Antibody variants against a bacterial Dopa 4,5-dioxygenase

The antibody Fv covered a surface of Dopa 4,5-dioxygenase built largely from loops, with helices alongside. Its main feature was a long loop that presented charged, aromatic and aliphatic side chains as well as exposed backbone.

Target sequence: MMKEDTINIVGFHAHIYFDADNRDAAARVREGLTQFEVQLGRWHDKPIGPHPQAMYQVAFLPDQFGKVVPWLMLNREGLDILIHPETGDDVADHTKHSLWLGEKLELNVEFLRPRTANASLRSIRAQGEGVTPE

Starting antibody: VH: EVQLVESGGGLVQPGRSLRLSCAASGFTFSTYDMNWVRQAPGKGLEWVSGIDSYYGIISYADSVQGRFTISRDNGKNSLYLQMNSLRAEDTALYFCAKESLVLSGGPYMGVWGQGTMVTVSS VL: QSELTQPRSVSGSPGQSVTISCTGSSSNIGGENDVHWYQQHPGKAPKLLISGNSYRASGVPDRFSGSKSGNTASLTISGLQAEDEADYYCQSYDGNTHREVFGTGTDVTVL

The predicted pose of the binder on its target:
């Protein structure tokens, strides 16, 4: 069996999960993340897509992984965080390729299955202007 | 150069339908969220609908929910707005807008087309 | 409220400063979502001025500045010039409904 090559990882997403009781912690984490080269998504105060609770997305290129992820390990203030690569296999990226800090949450996999064959997804930071949740 | 070109506007009677198109070029269309924004003559901007590039999540303004349908065809680099049951208050210049992000600051509408005019009048 | 409230118009003489307010609610501006500002000259599509509350778009002069506090964002134009006469719109995101929201728009007049 051939091992997968990390060069296929075009970027990473972190999803910072919160609820009404710890939204202030999510805001402090978000402020701290501005020290890195990341792209911050919208605040979603209700579940959206596969995400089972409120969250915001953080997108970054592979050269930021060793900065962003250790910082989150130390500074997440108890928030649950999904970190996943972008490889073009959305289902695998949210499941077997995923990294969880704190509690692993149950994702709504129906949003993932219709998109499992999308090999064209890219970190939009590498494309210049923007980032989408992918 | 990033470009968005809207088409399909025109004069129609109330209750009729129109389909707007937005042709995109100069960027990888499939990876960006897209929006329709309208502006009635002499009035301000009103967000109409948006479609997410990754999960395909669609949202609508209350004023158009149930009547308008947004869609995209990534193979044709095109965004569409199917407008059914048109009303006089739908009269507006309709813009296609591409979302963009900078390093910080969250998503904004970074590129706009020139708009296509829809006039709903008896 | 499905829109952000802006003053209908503001005016100033060349070289003066004007400030445009943009007031929303706890579900949008007060919900920590960023405020973006757009300039629209007559007959033209809107163009981005400020993203992320305070970050100027490429090519925008430093006399444009933005800030946000609580439910209110502000755009300040210092050193007002004739070409600044235009409509200005703020925009944010409602995290509860997952909808974009624009301000009512402000007509800036240079006297």
């Amino acid at each position: 069996m051939m091992k997968e090559d990390t060069i296929n990882i075009v970027g990473f997403h972190a999803h910072i999960y919160f609820d009404a009781d710890n939204r202030d912690a999510a805001a402090r984490v978000r402020e701290g993340l501005t020290q890195f080269e990341v792209q911050l998504g919208r605040w979603h105060d209700k579940p959206i897509g596969p995400h089972p609770q409120a969250m915001y997305q953080v997108a970054f290129l592979p050269d930021q992984f060793g900065k962003v992820v250790p910082w989150l390990m130390l500074n997440r203030e108890g928030l649950d965080i999904l970190i996943h690569p972008e490889t073009g296999d959305d289902v695998a990226d949210h499941t077997k390729h995923s990294l969880w800090l704190g509690e692993k949450l149950e994702l709504n996999v129906e949003f993932l299955r219709p998109r499992t064959a999308n090999a064209s997804l890219r970190s939009i930071r590498a494309q210049g202007e923007g980032v989408t949740p992918e | 150069e990033v470009q968005l070109v809207e088409s399909g506007g025109g004069l129609v009677q109330p209750g009729r339908s129109l389909r707007l198109s937005c042709a995109a070029s100069g960027f990888t269309f499939s990876t960006y969220d897209m929006n329709w924004v309208r502006q009635a003559p002499g009035k301000g901007l009103e967000w109409v609908s948006g479609i997410d590039s990754y999960y395909g999540i669609i949202s609508y303004a209350d004023s158009v929910q149930g009547r308008f349908t947004i869609s995209r065809d990534n193979g044709k680099n095109s965004l569409y707005l199917q407008m059914n049951s048109l009303r006089a208050e739908d009269t507006a210049l309709y813009f296609c807008a591409k979302e963009s992000l900078v390093l910080s600051g969250g998503p904004y509408m970074g590129v706009w087309g020139q708009g296509t005019m829809v006039t709903v009048s008896s | 409220q499905s829109e952000l409230t802006q003053p209908r118009s503001v005016s100033g003489s060349p070289g003066q400063s004007v400030t445009i307010s943009c007031t929303g609610s706890s579900s949008n501006i007060g919900g920590e979502n960023d405020v973006h500002w757009y300039q629209q000259h007559p007959g033209k599509a809107p163009k981005l001025l400020i993203s992320g509350n305070s970050y100027r778009a490429s090519g925008v002069p430093d006399r444009f500045s933005g800030s946000k506090s609580g439910n209110t964002a502000s755009l300040t134009i210092s050193g007002l010039q004739a070409e600044d006469e235009a409509d200005y719109y703020c925009q944010s995101y409602d995290g509860n409904t997952h909808r974009e929201v624009f301000g009512t728009g402000t007509d800036v007049t240079v006297l």

The prefixes H: and L: mark the antibody's heavy and light chains, and target residues carry no prefix. Numbering is sequential along each chain. All structures and binding effects here were computed, and none was measured. In each round, a script applied one or more swaps to the current lead, the best design up to that point.

Round 1. L:His98Val, in CDR-L3, was predicted to weaken binding. The histidine had hydrogen-bonded to His44 and the backbone of Lys46 and Pro47, while resting against His44, Lys46 and Ile48. Valine kept only the Ile48 contact. Its side chain cannot form hydrogen bonds, which probably made it a poor partner for this exposed backbone. The starting design remained the current lead.

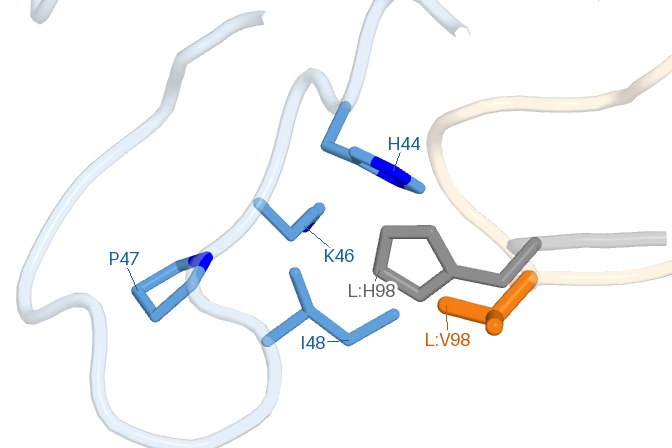
L:His98Val beside His44, Lys46, Pro47 and Ile48, with the old side chain in gray, the new one in orange and target residues in blue. The close-ups each come from a single predicted structure, whose polar contacts are dashed; the description keeps to bonds found in a majority of the models.

Round 2. Together, H:Val111Arg, L:Tyr93Asn and L:Gly95Tyr ranked far lower and were dropped. In CDR-L3, L:Tyr93 had lain against Arg42 and hydrogen-bonded to His44, and L:Gly95 had paired its backbone with those of Asp45 and Lys46. H:Val111, in CDR-H3, had made no steady contact. The variant could not be placed reliably on the target. Removing the ring or crowding the glycine site may have disrupted the fit.

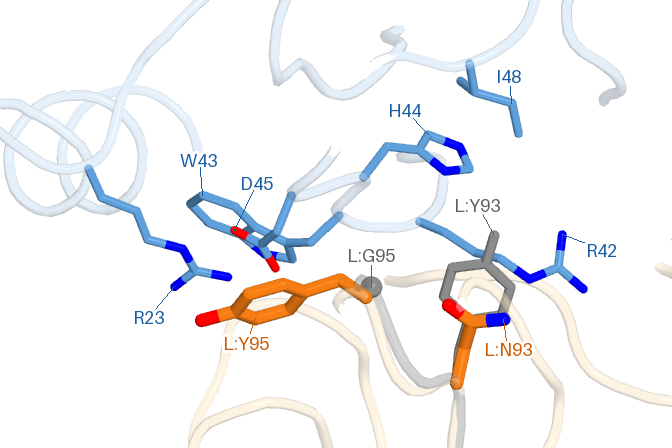
L:Gly95Tyr and L:Tyr93Asn, laid onto the earlier design's pose near Arg42, Trp43, His44 and Asp45.

Round 3. The pair L:Asn33Val and L:Tyr93Asp was far inferior by the score and was also discarded. L:Asn33, in CDR-L1, had touched Trp43 and hydrogen-bonded to its backbone, a bond that valine's side chain cannot supply. Aspartate removed the ring that had covered Arg42 and His44. Either loss could have mattered, but the modelled complex was too uncertain to show new contacts.

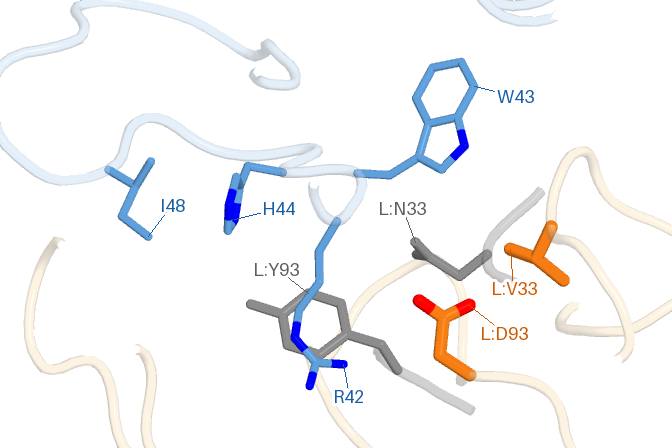
L:Tyr93Asp and L:Asn33Val with Arg42, Trp43, His44 and Ile48.

Round 4. H:Leu101Trp, in CDR-H3, was predicted to strengthen binding. Leucine had reached only Gln39, whereas tryptophan lay along Gln39, Leu40 and Gly41, suggesting that the broad indole covered this loop better. Nearby, H:Ser104 gained contact with Thr34 and a backbone hydrogen bond with Val38. L:Glu32 met Ala27, although L:Gly31 lost its bond to Arg23. This variant became the current lead.

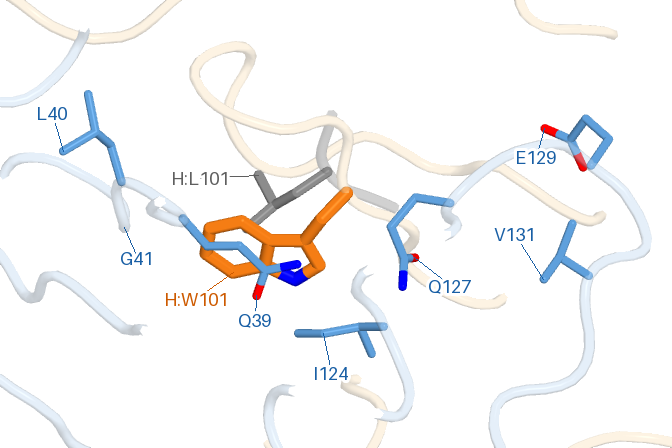
H:Leu101Trp with Gln39, Leu40, Gly41 and neighboring target residues.

Round 5. H:Tyr54Gln with H:Leu103Ile ranked higher, and both swaps were carried forward. In CDR-H2, the tyrosine had sat among His13, His84, Asp90, His94 and Arg115, hydrogen-bonding to Asp90. Glutamine bonded instead to His13 and Gln57. In CDR-H3, leucine had rested on Glu37, while isoleucine only grazed that area. H:Tyr32 also gained contact with Ser123. A flexible amide may have suited the polar site around His13, but neither swap was tested alone.

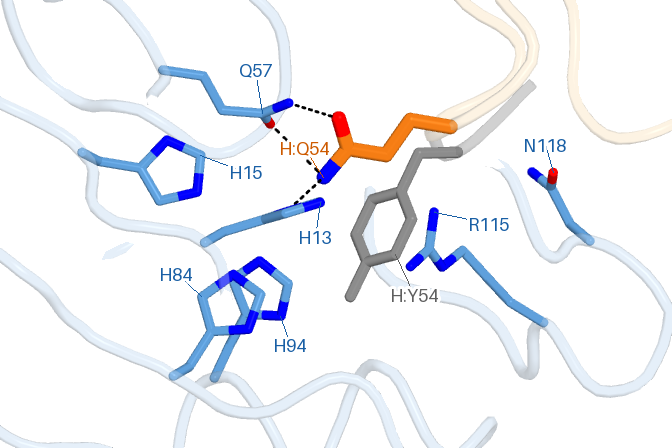
H:Tyr54Gln among His13, Gln57, His84, His94 and Arg115.

Round 6. Combining H:Tyr55Met and L:Asn33Leu was computed to be strongly unfavorable, so the current lead stood. H:Tyr55, in CDR-H2, had nestled against Pro50, His51 and His94 and hydrogen-bonded to both histidines. L:Asn33 had bonded to the Trp43 backbone. No dependable binding geometry emerged for the variant. Both replacements were nonpolar, so lost hydrogen bonds were a plausible cause.

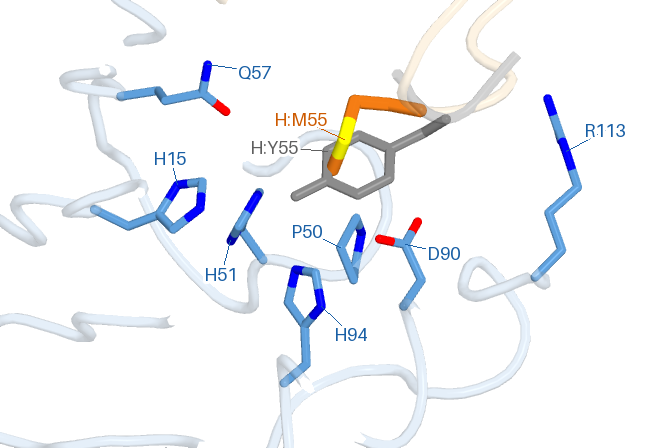
H:Tyr55Met, superimposed on the earlier design's pose near Pro50, His51 and His94.

Round 7. H:Gln54Tyr, H:Ile57Val and H:Ile103Leu ranked lower as a set and were not kept. The restored tyrosine contacted His13, His84, Glu86, Asp90 and His94 but lacked glutamine's hydrogen bonds. Valine, in CDR-H2, kept Ile48 and traded Gly49 for Phe111, while leucine settled against Glu37 and Val38. The result fitted a preference for glutamine at H:54, though the other swaps could have contributed.

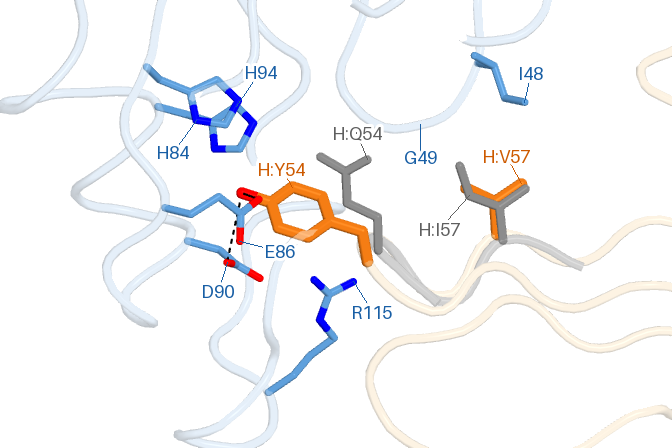
H:Gln54Tyr and H:Ile57Val with Ile48, Gly49, His84, Glu86, Asp90 and His94.

Round 8. H:Tyr32Asn, H:Ser104Gln and L:Tyr55Ile left predicted binding about the same, and the current lead stayed. Replacing the tyrosines removed contacts from CDR-H1 to Ser123 and from CDR-L2 to Pro133. The glutamine bonded to the Thr34 backbone in place of serine's bonds to Phe36 and Val38. Other losses included a salt bridge from H:Asp33 to Arg42. The contacts did not explain why this cost so little.

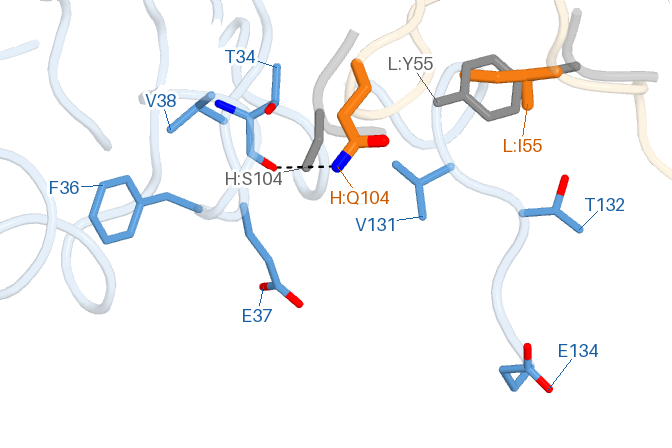
H:Ser104Gln and L:Tyr55Ile with Thr34, Phe36, Val38, Thr132 and Glu134.

Round 9. L:His98Tyr ranked about level with the current lead and was not adopted. Tyrosine gave up His44 but kept the hydrogen bonds to the Lys46 and Pro47 backbone and the packing against Lys46 and Ile48. Set beside the valine of round 1, this suggested that reaching the backbone mattered more than bonding to His44.

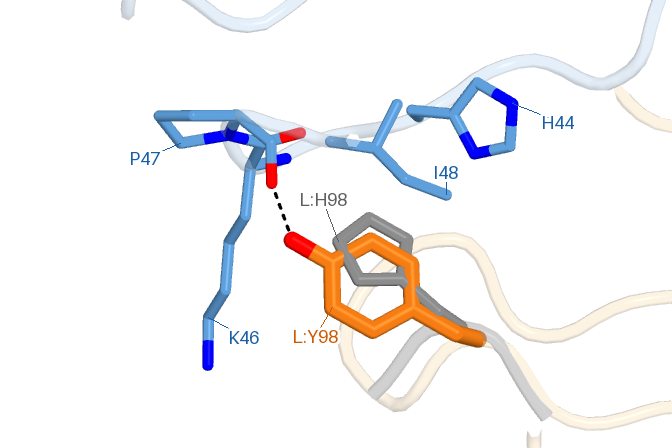
L:His98Tyr beside His44, Lys46, Pro47 and Ile48.

Round 10. The swaps H:Tyr108Arg, L:Gly95Asn and L:Asn96Ile were predicted to weaken binding and were set aside. In CDR-H3, tyrosine had brushed Glu129 and Val131, and arginine found no steady partner. L:Asn95 added contacts with Trp43 and Asp45 but lost glycine's backbone bond to Lys46, while L:Ile96 touched Asp45 as well as Lys46. The antibody shifted, losing heavy-chain contacts with His13, Ser123 and Val131. Added bulk in CDR-L3 may have disturbed the wider fit.

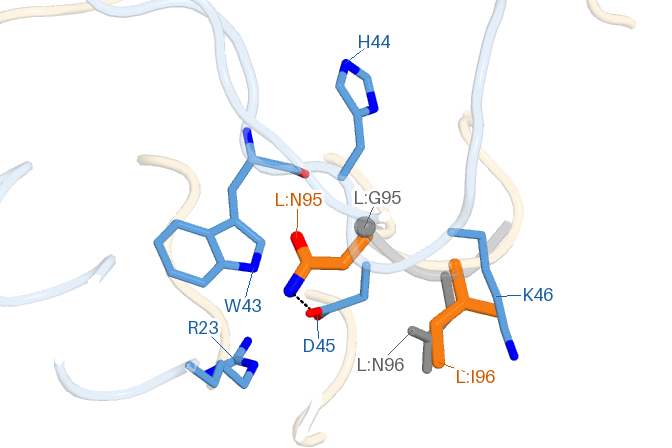
L:Gly95Asn and L:Asn96Ile with Trp43, His44, Asp45 and Lys46.

Round 11. H:Tyr32Thr, H:Ser104Tyr and L:Ser58Gln were computed to be roughly neutral, leaving the current lead in place. Threonine lost Ser123, and the new tyrosine lay against Pro133 instead of Thr34, Phe36 and Val38. In CDR-L2, glutamine preserved serine's backbone bond with Gly130, an interaction that needs no particular side chain. As in round 8, H:32 and H:104 appeared tolerant.

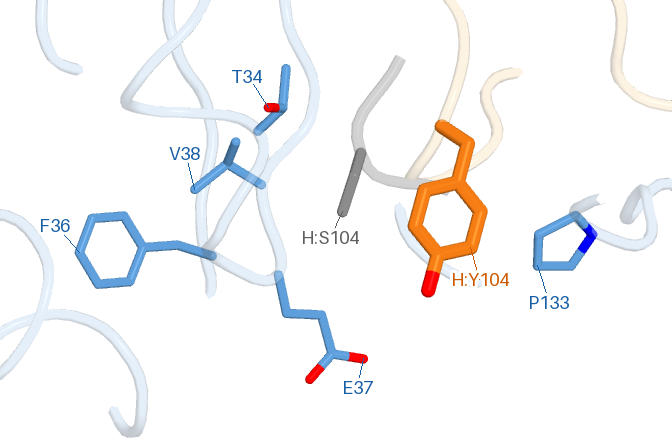
H:Ser104Tyr with Thr34, Phe36, Val38 and Pro133.

Round 12. H:Thr31Ser plus L:Tyr55Asn made no clear difference to the score and was not retained. In CDR-H1, threonine had rested on Ala119 and Ser120, whereas serine only skimmed Leu121, Arg122 and Gln127. Asparagine lost the Pro133 contact, and L:Ser58 lost its bond with Gly130. These contacts near the target's C-terminus seemed to contribute little.

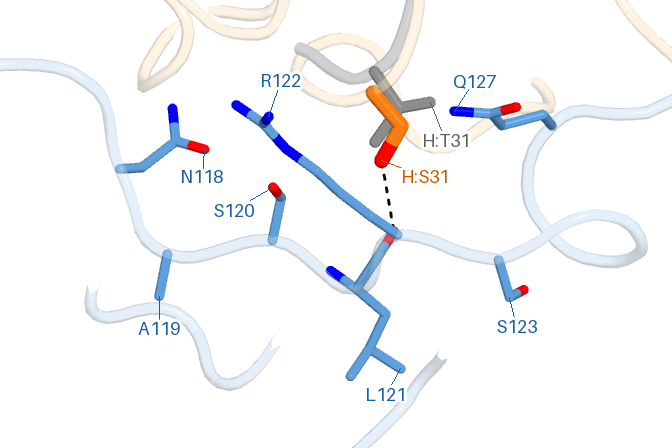
H:Thr31Ser near Ala119, Ser120, Leu121, Arg122 and Gln127.

Round 13. The combination of H:Ile103Leu, L:Glu32Gly and L:His98Gln was superior by the score and became the current lead. Leucine packed against Glu37, Val38 and Gln127, where isoleucine had made only glancing contact. Glutamine kept Ile48 and the bond to the Lys46 backbone, but released His44 and Pro47. Glycine, in CDR-L1, gave up most of glutamate's contact with Ala27 and Trp43. Its neighbor L:Gly31 regained the bond to Arg23, and the L:Asn96 backbone bonded to Lys46, while the H:Asp33 salt bridge to Arg42 disappeared. Closer packing or a more flexible CDR-L1 may have helped, but no single swap could be credited.

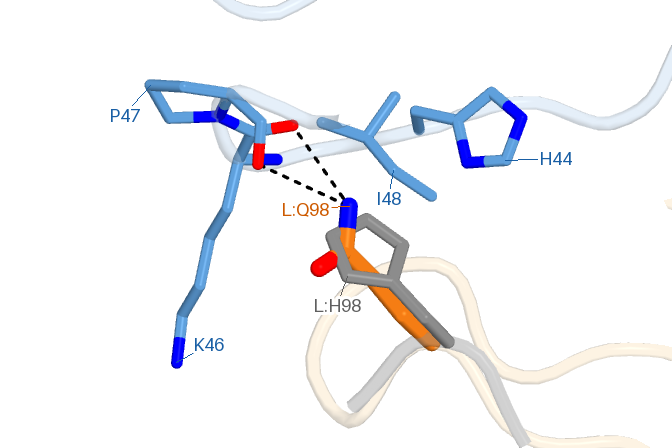
L:His98Gln beside His44, Lys46, Pro47 and Ile48.

Round 14. Tried alone, H:Thr31Ser left predicted binding essentially unchanged and was not kept. Threonine had touched Ala119 and Arg122. Serine stayed against Ala119 and hydrogen-bonded to the backbone of Ala117 and Ala119, and H:Leu103 reached Ile124. The new bonds brought no evident gain, perhaps because they merely replaced bonds to water.

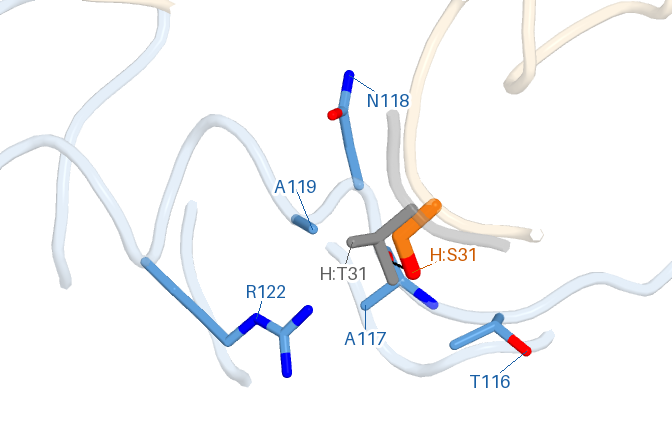
H:Thr31Ser with Ala117, Asn118, Ala119 and Arg122.

Round 15. H:Tyr32Met ranked about the same as the current lead, which was retained. Tyrosine had lain on the helical residues Ser123 and Ala126, while methionine scarcely reached Ser123. Elsewhere, H:Trp101 picked up Leu40. This single swap supported the earlier signs that the ring at H:32 was dispensable.

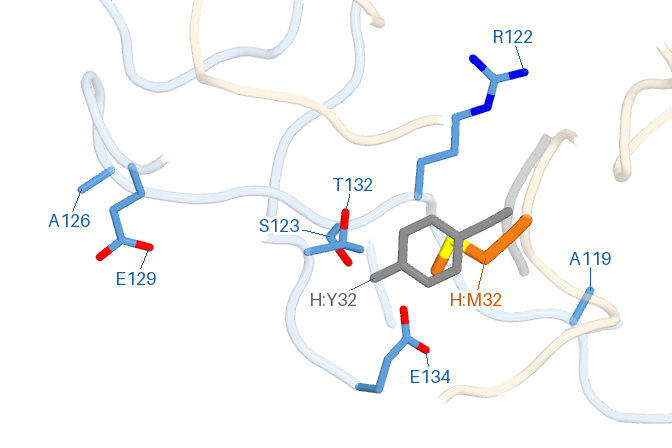
H:Tyr32Met near Arg122, Ser123, Ala126 and Glu129.

The best design overall came from round 13. It ranked far higher than the start, and its interface was predicted with confidence. It differed from the start by H:Tyr54Gln, H:Leu101Trp, L:Glu32Gly and L:His98Gln, since H:103 had returned to leucine.

Final antibody: VH: EVQLVESGGGLVQPGRSLRLSCAASGFTFSTYDMNWVRQAPGKGLEWVSGIDSQYGIISYADSVQGRFTISRDNGKNSLYLQMNSLRAEDTALYFCAKESWVLSGGPYMGVWGQGTMVTVSS VL: QSELTQPRSVSGSPGQSVTISCTGSSSNIGGGNDVHWYQQHPGKAPKLLISGNSYRASGVPDRFSGSKSGNTASLTISGLQAEDEADYYCQSYDGNTQREVFGTGTDVTVL

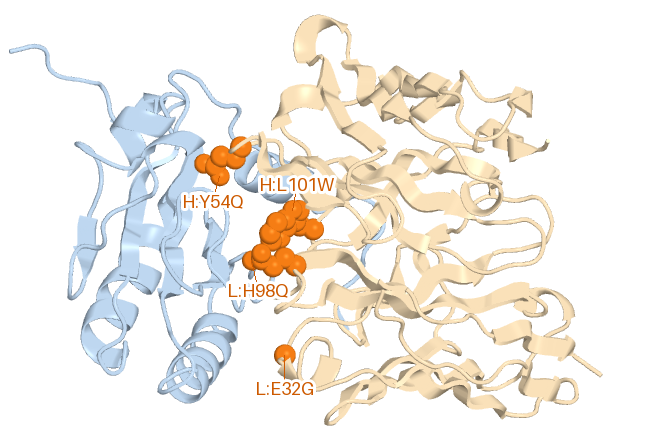
The whole final complex, with the target in pale blue, the antibody in pale orange and the side chains that differ from the start as orange spheres.

The predictions favored a binder that followed the target loop from Glu37 to His51 with both packing and hydrogen bonds. The clearest preference was for a broad aromatic at H:101, where tryptophan gave the only gain traced to a single swap. At L:98, they favored a side chain able to bond to the Lys46 backbone, as histidine, tyrosine and glutamine did. Glutamine at H:54, which bonded to Glu86 and Asp90 in the final model, and glycine at L:32 were favored only within combinations. Salt bridges from H:Glu99 and L:Glu100 to Arg42, and from H:Lys98 to Glu129, appeared in both the starting and final models but were never tested.

The predictions also favored keeping tyrosine at L:93 and H:55, asparagine at L:33 and glycine at L:95, although that evidence came from grouped swaps. H:31, H:32, H:104, L:55 and L:58 tolerated the replacements tried. The changes to avoid, by these predictions, were nonpolar substitutes for the side chains that hydrogen-bonded to the stretch from Trp43 to His51, loss of the ring against Arg42 and His44, and extra bulk where CDR-L3 met the target backbone.